Substitutions in a nanobody modelled against a quinoa cystatin

The target was a cystatin domain-containing protein from Chenopodium quinoa.

Target sequence: MSSSAQQKNIPKGRIPVDPKDPKIQEVAPWAVAEYDKEQGKHLVYVRTLKAEREDMCGSTRYFIDLEASDDCKINKYYAQVLEIVCQTPTKKLEEFKQQGNAPIPVAN

Starting nanobody, numbered sequentially: EVQLVESGGGLVQPGGSLRLSCAASGRTSDLNEMAWFRQAPGQEREFVAGIIVLSGFILYADSVRGRFTNSRDNSKNTLYLQMNSLRAEDTAVYYCAALSGPTEDTPFNEDNMDYWGQGTLVTVSS

Predicted complex (target, then binder):
Amino acid sequence: MSSSAQQKNIPKGRIPVDPKDPKIQEVAPWAVAEYDKEQGKHLVYVRTLKAEREDMCGSTRYFIDLEASDDCKINKYYAQVLEIVCQTPTKKLEEFKQQGNAPIPVAN
Amino acid sequence: EVQLVESGGGLVQPGGSLRLSCAASGRTSDLNEMAWFRQAPGQEREFVAGIIVLSGFILYADSVRGRFTNSRDNSKNTLYLQMNSLRAEDTAVYYCAALSGPTEDTPFNEDNMDYWGQGTLVTVSS
């Protein structure tokens, strides 16, 4: 393995990821379901608004702004998920919080 | 680049059922939202039901919840509206609409829709 200079191919900071990216479409609904297990609110994933990732050695952290529905209301949430290669479980929900109420989806 | 064609409208008695179809063609891979709107004579167009294409999440207007079922056949790029227990106030021209491109904060906002069908008339009368 090369010297510390070989780390220059790992991007620093948070990198935007397309909300439609297959990994985001795996991780974001997973985060909603994981949070729902603990809260019992019957949340349903609606869509991802924005996503970023941070690559680390052996793991990736995802930063996700998403919408989820609680009954007939759609709210905005932030989810932070750590995915670790070669571990069980491979994902850990680090943070999930409501960021404010989304407008009611039935428009004017 | 997207064309929407509605079908399935017609005359039906109160309590009856109809199934509307909206066939999408063209560059449908970029569609983010599809929705049904309706407009009765002398009234503003109103939201009926919508779907977030990627996730499959479905929303209904309060006035139709429990009576109408929205669904999408991805293999045919077709949105369906099954309308049961129809009432006189459901009489309207029903429009299919679609949004491509970036997602807005307000899902199914009429003003943001990129594509509209020609509409199909549903008449509910005795």

All structures, and all judgements of whether a change strengthened, weakened or preserved binding, were computed rather than measured.

The first variant introduced L54W, S55N and L59D into CDR2 of the starting nanobody, which served as the reference. L54 had rested against target K20 and Q25, S55 had touched target Y45 and hydrogen-bonded to the V46 backbone, and L59 had no stable partner. The combination was predicted to be severely damaging. No reliable binding geometry emerged, possibly because larger side chains crowded the closely fitted positions 54 and 55.

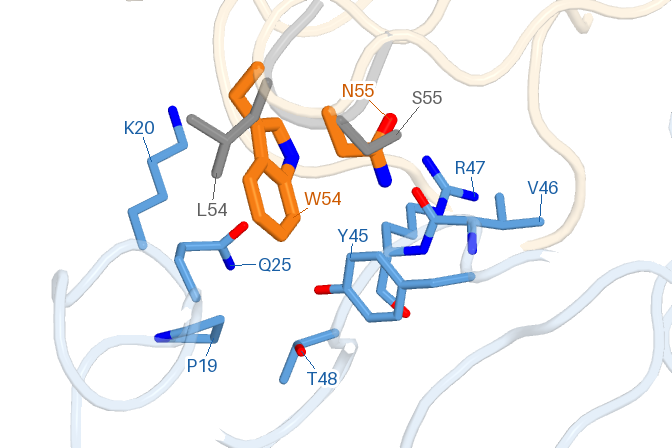
L54W and S55N overlaid on the reference pose near target K20, Q25, Y45 and V46, with old side chains gray, new ones orange and target residues blue. The close-ups each come from a single predicted structure, whose polar contacts are dashed; only those that persist from model to model count as bonds in the text.

In CDR3, T103S and T106D replaced a threonine lying against target R47 and another that grazed R47 and the target's C-terminal tail. The pair was predicted to be tolerated, and the reference was retained. Both new residues only brushed R47, suggesting that neither threonine was essential.

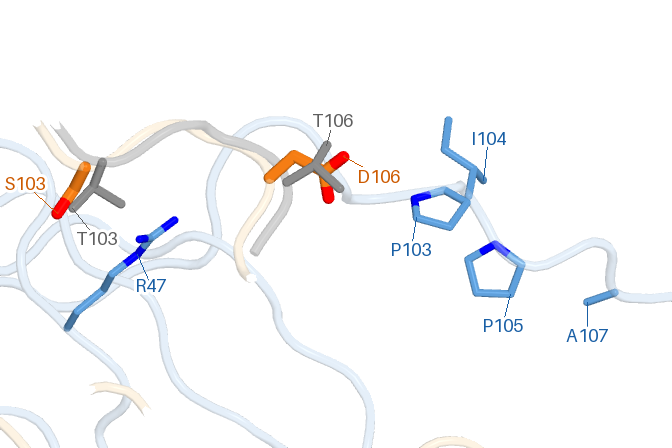
T106D and T103S beside target R47, P103, I104 and P105.

The next variant combined N32P in CDR1 with I52F in CDR2 and L99D in CDR3. N32 had hydrogen-bonded to target K20, I52 had leaned on target R47, and L99 had no persistent contact. Predicted affinity increased, and this design became the reference. P32 lay against K20, F52 covered target V46 as well as R47, and D99 remained unengaged. The nanobody shifted, losing the contacts of framework R65 with target C72 and of T103 with R47. Broader nonpolar coverage may have helped, although no substitution was tested alone.

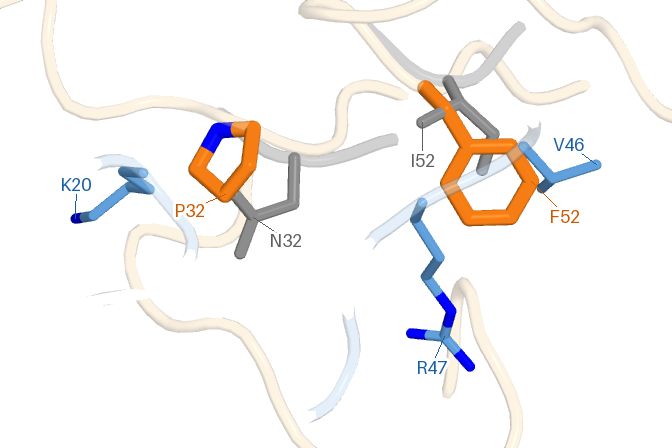
I52F and N32P with target K20, V46 and R47.

P102L and T106P altered CDR3 where P102 had skimmed target K20 and T106 lacked a lasting partner. They were predicted to be harmless but were not adopted. Neither new residue engaged the target, and binder D105 lost a backbone hydrogen bond to target R47 at little apparent cost.

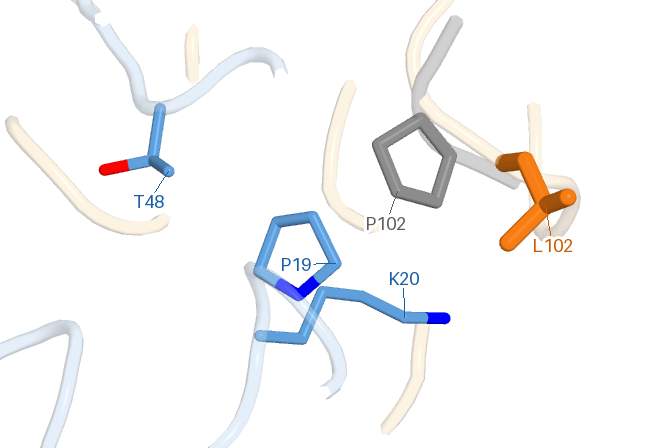
P102L near target P19, K20 and T48.

L54A shortened the leucine contacting target K20 and Q25, while L59M replaced one that now touched target I104. Together they were predicted to be harmful. M59 reached target I74 as well as I104, but A54 scarcely met Q25, and binder F57 lost target V44. The methionine's extra reach probably did not compensate for the lost packing.

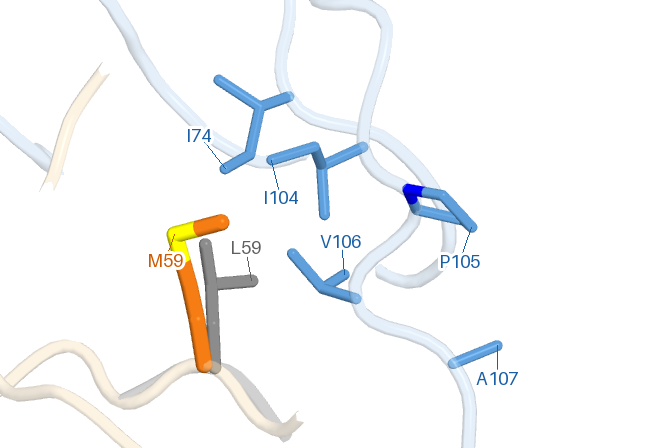
L59M with target I74 and I104.

Another variant carried L54I, I58T and T103G. Beside the contacts of L54 with target K20 and Q25, these positions had offered little: I58 had no regular partner, and T103 grazed target R47 and L49. Predicted affinity fell sharply. I54 kept Q25 but lost K20, T58 stayed unengaged, G103 brushed R47, and binder A61 gained target N108. Isoleucine branches closer to the backbone than leucine and may have fitted less well, while glycine may have loosened CDR3.

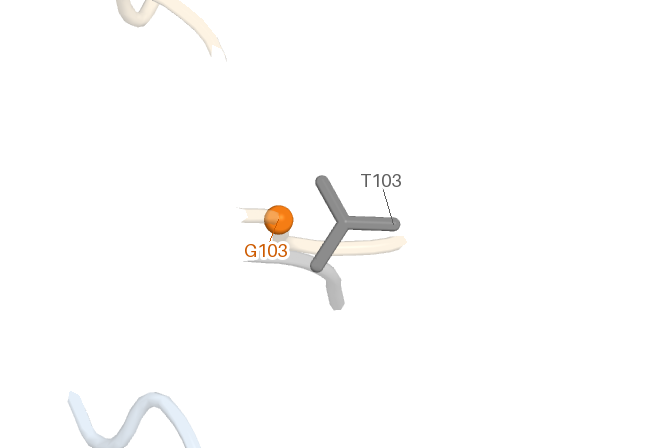
T103G, with no target residue close enough to be drawn.

L54N was then combined with F57L and S100L. L54 had bridged target K20 and Q25, F57 had covered target V44, V46, S69 and I74, and the S100 backbone had hydrogen-bonded to K20. The set was predicted to be highly damaging. The complex could not be modelled with confidence, plausibly because two nonpolar CDR2 contacts were weakened at once.

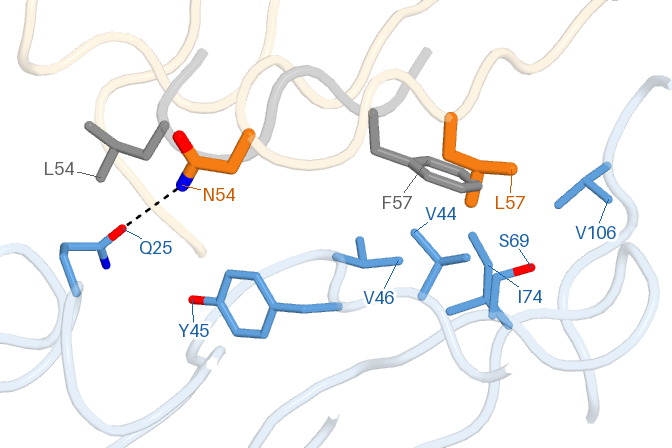
F57L and L54N among target Q25, V44, V46, S69 and I74.

P32D, F52I and P102L changed one residue in each CDR. P32 had rested on target K20, F52 had covered target V46 and R47, and P102 had barely reached K20. This variant was predicted to be advantageous and became the reference. D32 formed a salt bridge with R47, I52 preserved both contacts, and L102 had no stable partner. In the shifted pose, the binder's E104 backbone hydrogen-bonded to target K76, and its P107 met target E67 and I74. An acid beside these basic residues was a plausible contributor, though inseparable from the other changes.

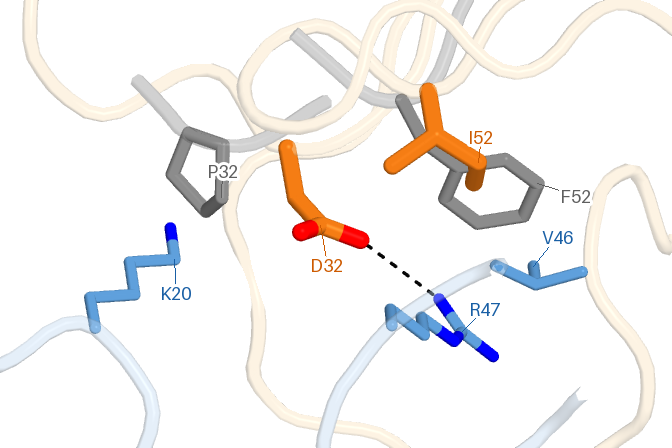
F52I and P32D with target K20, V46 and R47.

F57Y added a hydroxyl to the ring covering target V44, V46, S69 and I74, and D99L restored leucine at a position without steady contacts. The pair was predicted to be helpful and was carried forward. Y57 kept the ring's contacts and added a hydrogen bond to S69, whereas L99 remained unengaged. The new bond offered the simplest explanation, although removing the charge at 99 may have mattered too. In this new reference, D32 paired with target K20, and L102 lay against target R47 and L49.

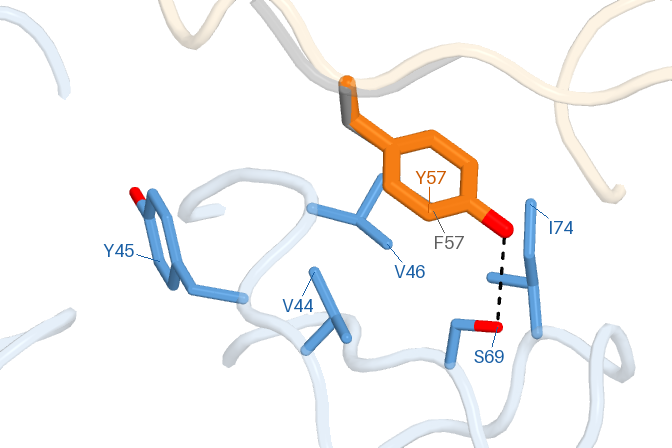
F57Y with target V44, V46, S69 and I74.

I52K, Y57F and L102I were introduced together. I52 had contacted target V46 and R47, Y57 had bonded to target S69, and L102 had touched R47 and target L49. Predicted affinity decreased steeply, and no dependable pose was found. Lysine would have placed a positive charge beside R47, probably compounding the loss of the tyrosine hydroxyl.

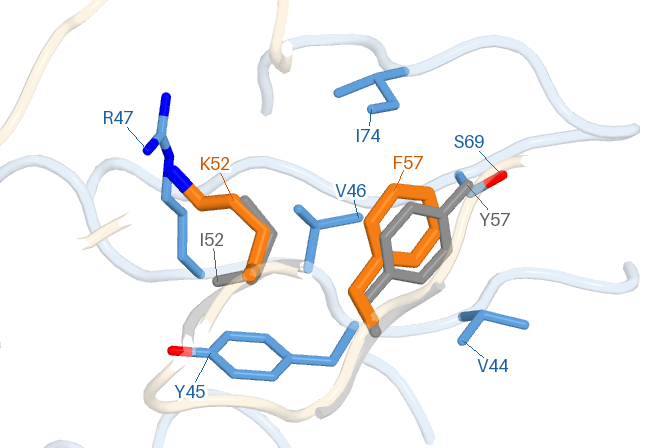
Y57F and I52K overlaid on the reference pose near target V46, R47, S69 and I74.

D32W and L54N replaced two partners of target K20, the aspartate that paired with it and the leucine that also touched target Q25. The result was predicted to be very harmful. W32 lay against K20 and N54 hydrogen-bonded to Q25, but these contacts seemed poor substitutes for a salt bridge and leucine's nonpolar surface.

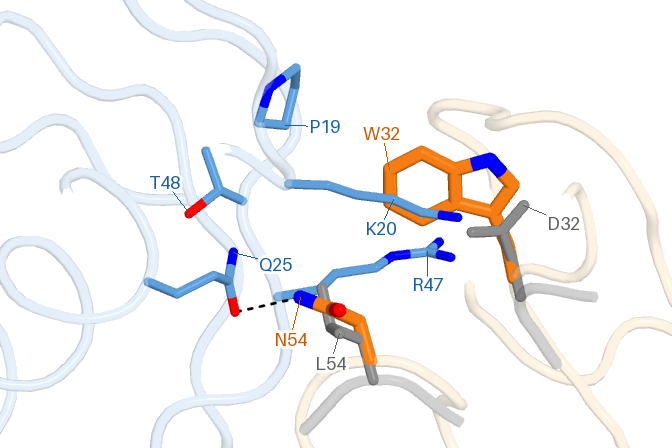
L54N and D32W with target K20, Q25 and R47.

I52V, S55A and E104P followed. I52 had touched target V46 and R47, S55 had met target Y45 and bonded to the V46 backbone, and the E104 backbone had bonded to target K76. Predicted affinity decreased. V52 kept both partners and A55 still touched Y45, but both hydrogen bonds disappeared, which probably contributed. Binder D32 also switched from target K20 to R47, and L102 lost its contacts.

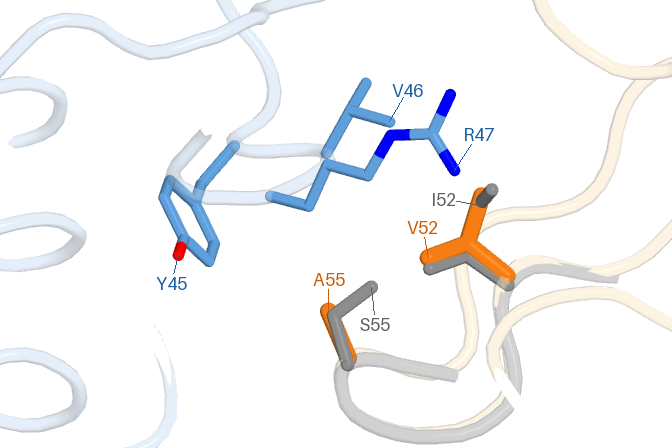
I52V and S55A with target Y45, V46 and R47.

Y57F removed the hydroxyl bonded to target S69, while L102F enlarged the residue touching target R47 and L49. This pair was predicted to be damaging. F57 preserved the ring contacts without the bond, and F102 touched only L49. Binder P107 also left R47, although the D105 backbone gained a hydrogen bond to it. Either the missing hydroxyl or reduced packing around the arginine could have been responsible.

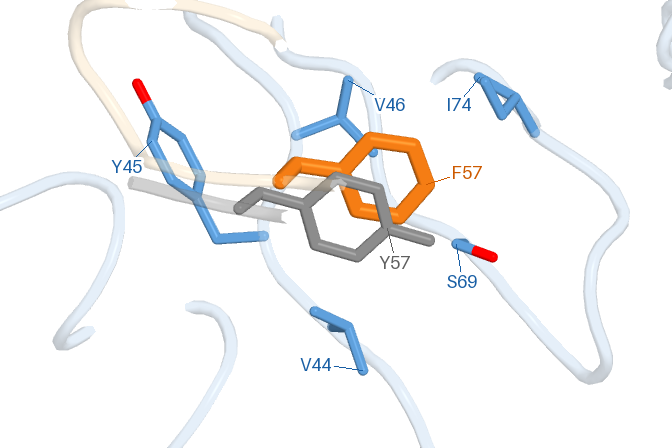
Y57F with target V44, V46, S69 and I74.

Y57F was also tested with L54I and E104A, at positions that had respectively engaged target S69 and its neighbours, K20 and Q25, and K76. Modelled affinity declined. The S69 bond was lost, I54 reached only Q25, and binder P107 left target R47. A104 retained the backbone bond to K76, which evidently did not require glutamate, so the CDR2 changes were the likelier causes.

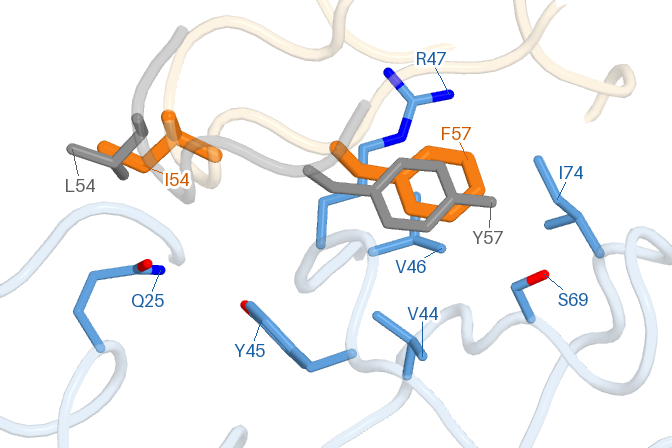
Y57F and L54I with target Q25, V46, S69 and I74.

The next variant contained I52Q, E104W and P107H. I52 had rested on target V46 and R47, E104 had bonded to target K76, and P107 had lain among target R47, E67 and I74. The substitutions were predicted to be strongly damaging, and the modelled placement became unreliable. A polar residue at 52 and added bulk in CDR3 may each have disrupted the fit around R47.

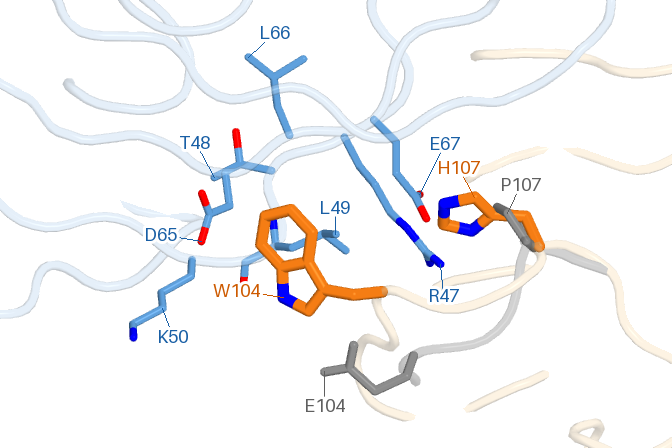
E104W and P107H overlaid on the reference pose near target R47, L49 and E67.

E33P replaced the CDR1 glutamate paired with target R47, and L102I altered the leucine against R47 and target L49. They were predicted to be harmful. P33 made no lasting contact, I102 moved to target P19, and the shifted nanobody lost the salt bridge between D32 and target K20. Its D105 backbone gained a bond to R47, apparently too little to offset the lost charge pairing.

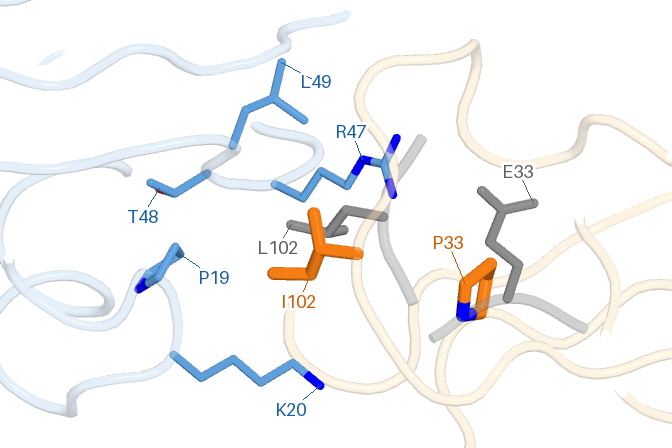
L102I and E33P with target P19, K20, R47 and L49.

I52Y, Y57L and T103W changed the isoleucine on target V46 and R47, the tyrosine spanning target V44, V46, S69 and I74, and a threonine skimming R47. A large drop in affinity was predicted, with no credible pose. Since phenylalanine had been accommodated at 52 earlier, size there was an insufficient explanation, and losing the ring at 57 may have mattered more.

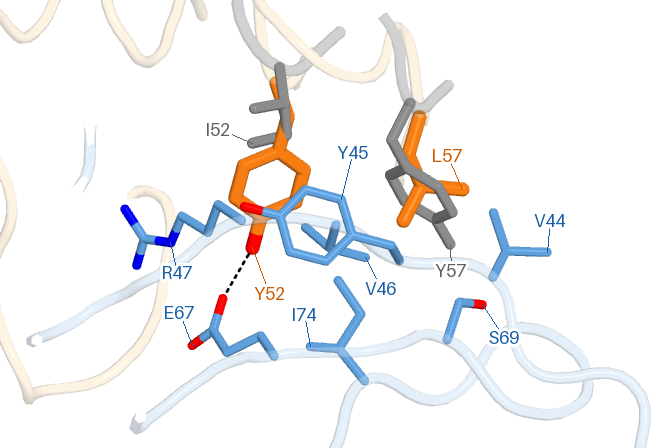
Y57L and I52Y among target V44, V46, R47, S69 and I74.

L54I, Y57V and L59F were combined in CDR2. L54 had touched target K20 and Q25, Y57 had covered the patch around target V46 and S69, and L59 had grazed target C72 and I74. Predicted affinity decreased greatly. V57 retained only V46, F59 took over S69 and I74, and I54 exchanged K20 for target R47. The pose shifted, bringing binder S55 against V46 and R65 against C72, but separating L102 and P107 from R47. A ring at 59 apparently could not replace the one at 57.

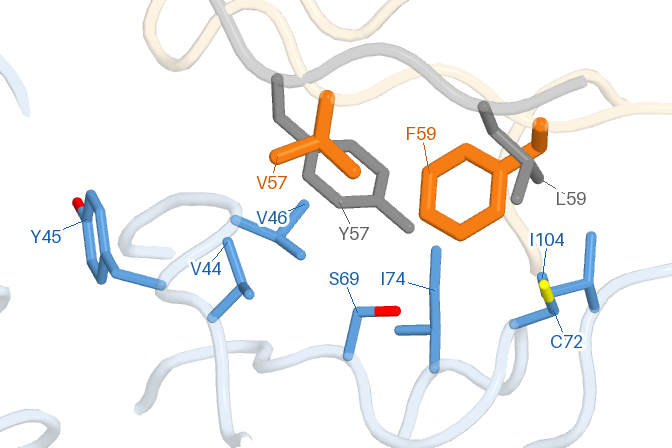
Y57V and L59F with target V46, S69, C72 and I74.

L102Y and T106S replaced the leucine against target R47 and L49 and a threonine brushing target I74. The variant was predicted to be damaging. Y102 kept only L49, as phenylalanine had, while S106 grazed R47 and target E67. Aromatic rings at 102 may have fitted beside the arginine less well than leucine.

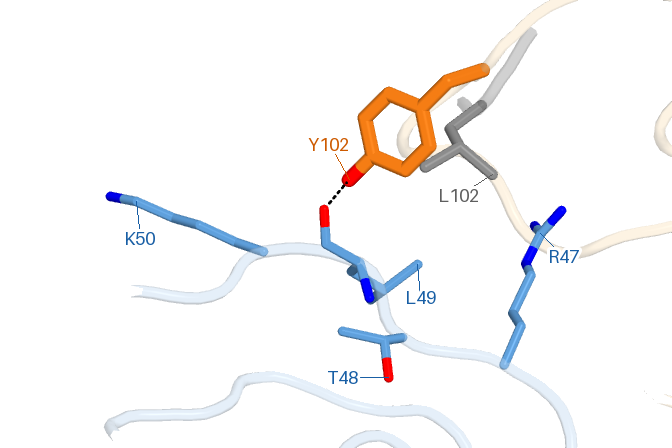
L102Y with target R47 and L49.

The best design was therefore the reference established by F57Y and D99L, which differed from the start by N32D, F57Y and P102L. Its predicted binding was far better than that of the starting nanobody, and its interface was modelled with moderate confidence.

Final sequence: EVQLVESGGGLVQPGGSLRLSCAASGRTSDLDEMAWFRQAPGQEREFVAGIIVLSGYILYADSVRGRFTNSRDNSKNTLYLQMNSLRAEDTAVYYCAALSGLTEDTPFNEDNMDYWGQGTLVTVSS

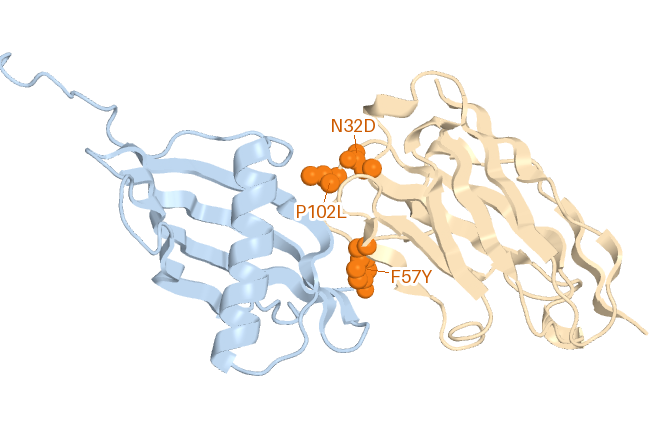
The final complex, with the target pale blue, the nanobody pale orange and side chains differing from the start shown as orange spheres.

Taken together, the predictions favored a binder that surrounded target R47 with both complementary charge and nonpolar surface. Acidic residues at binder positions 32 and 33 paired with target K20 and R47, while I52, L102 and P107 lay against the arginine. In CDR2, the preferred residues were leucine at 54 for target K20 and Q25, serine at 55 for the target V46 backbone, and tyrosine at 57 to cover target V44, V46 and I74 and bond to S69. Binder position 104 contributed through its backbone, and 106 accepted several side chains. Although every substitution was tested in combination, the predictions argued against replacing L54, removing the ring or hydroxyl at 57, placing lysine or glutamine at 52, introducing aromatic residues at 102 or proline at 104, and giving up either CDR1 acid.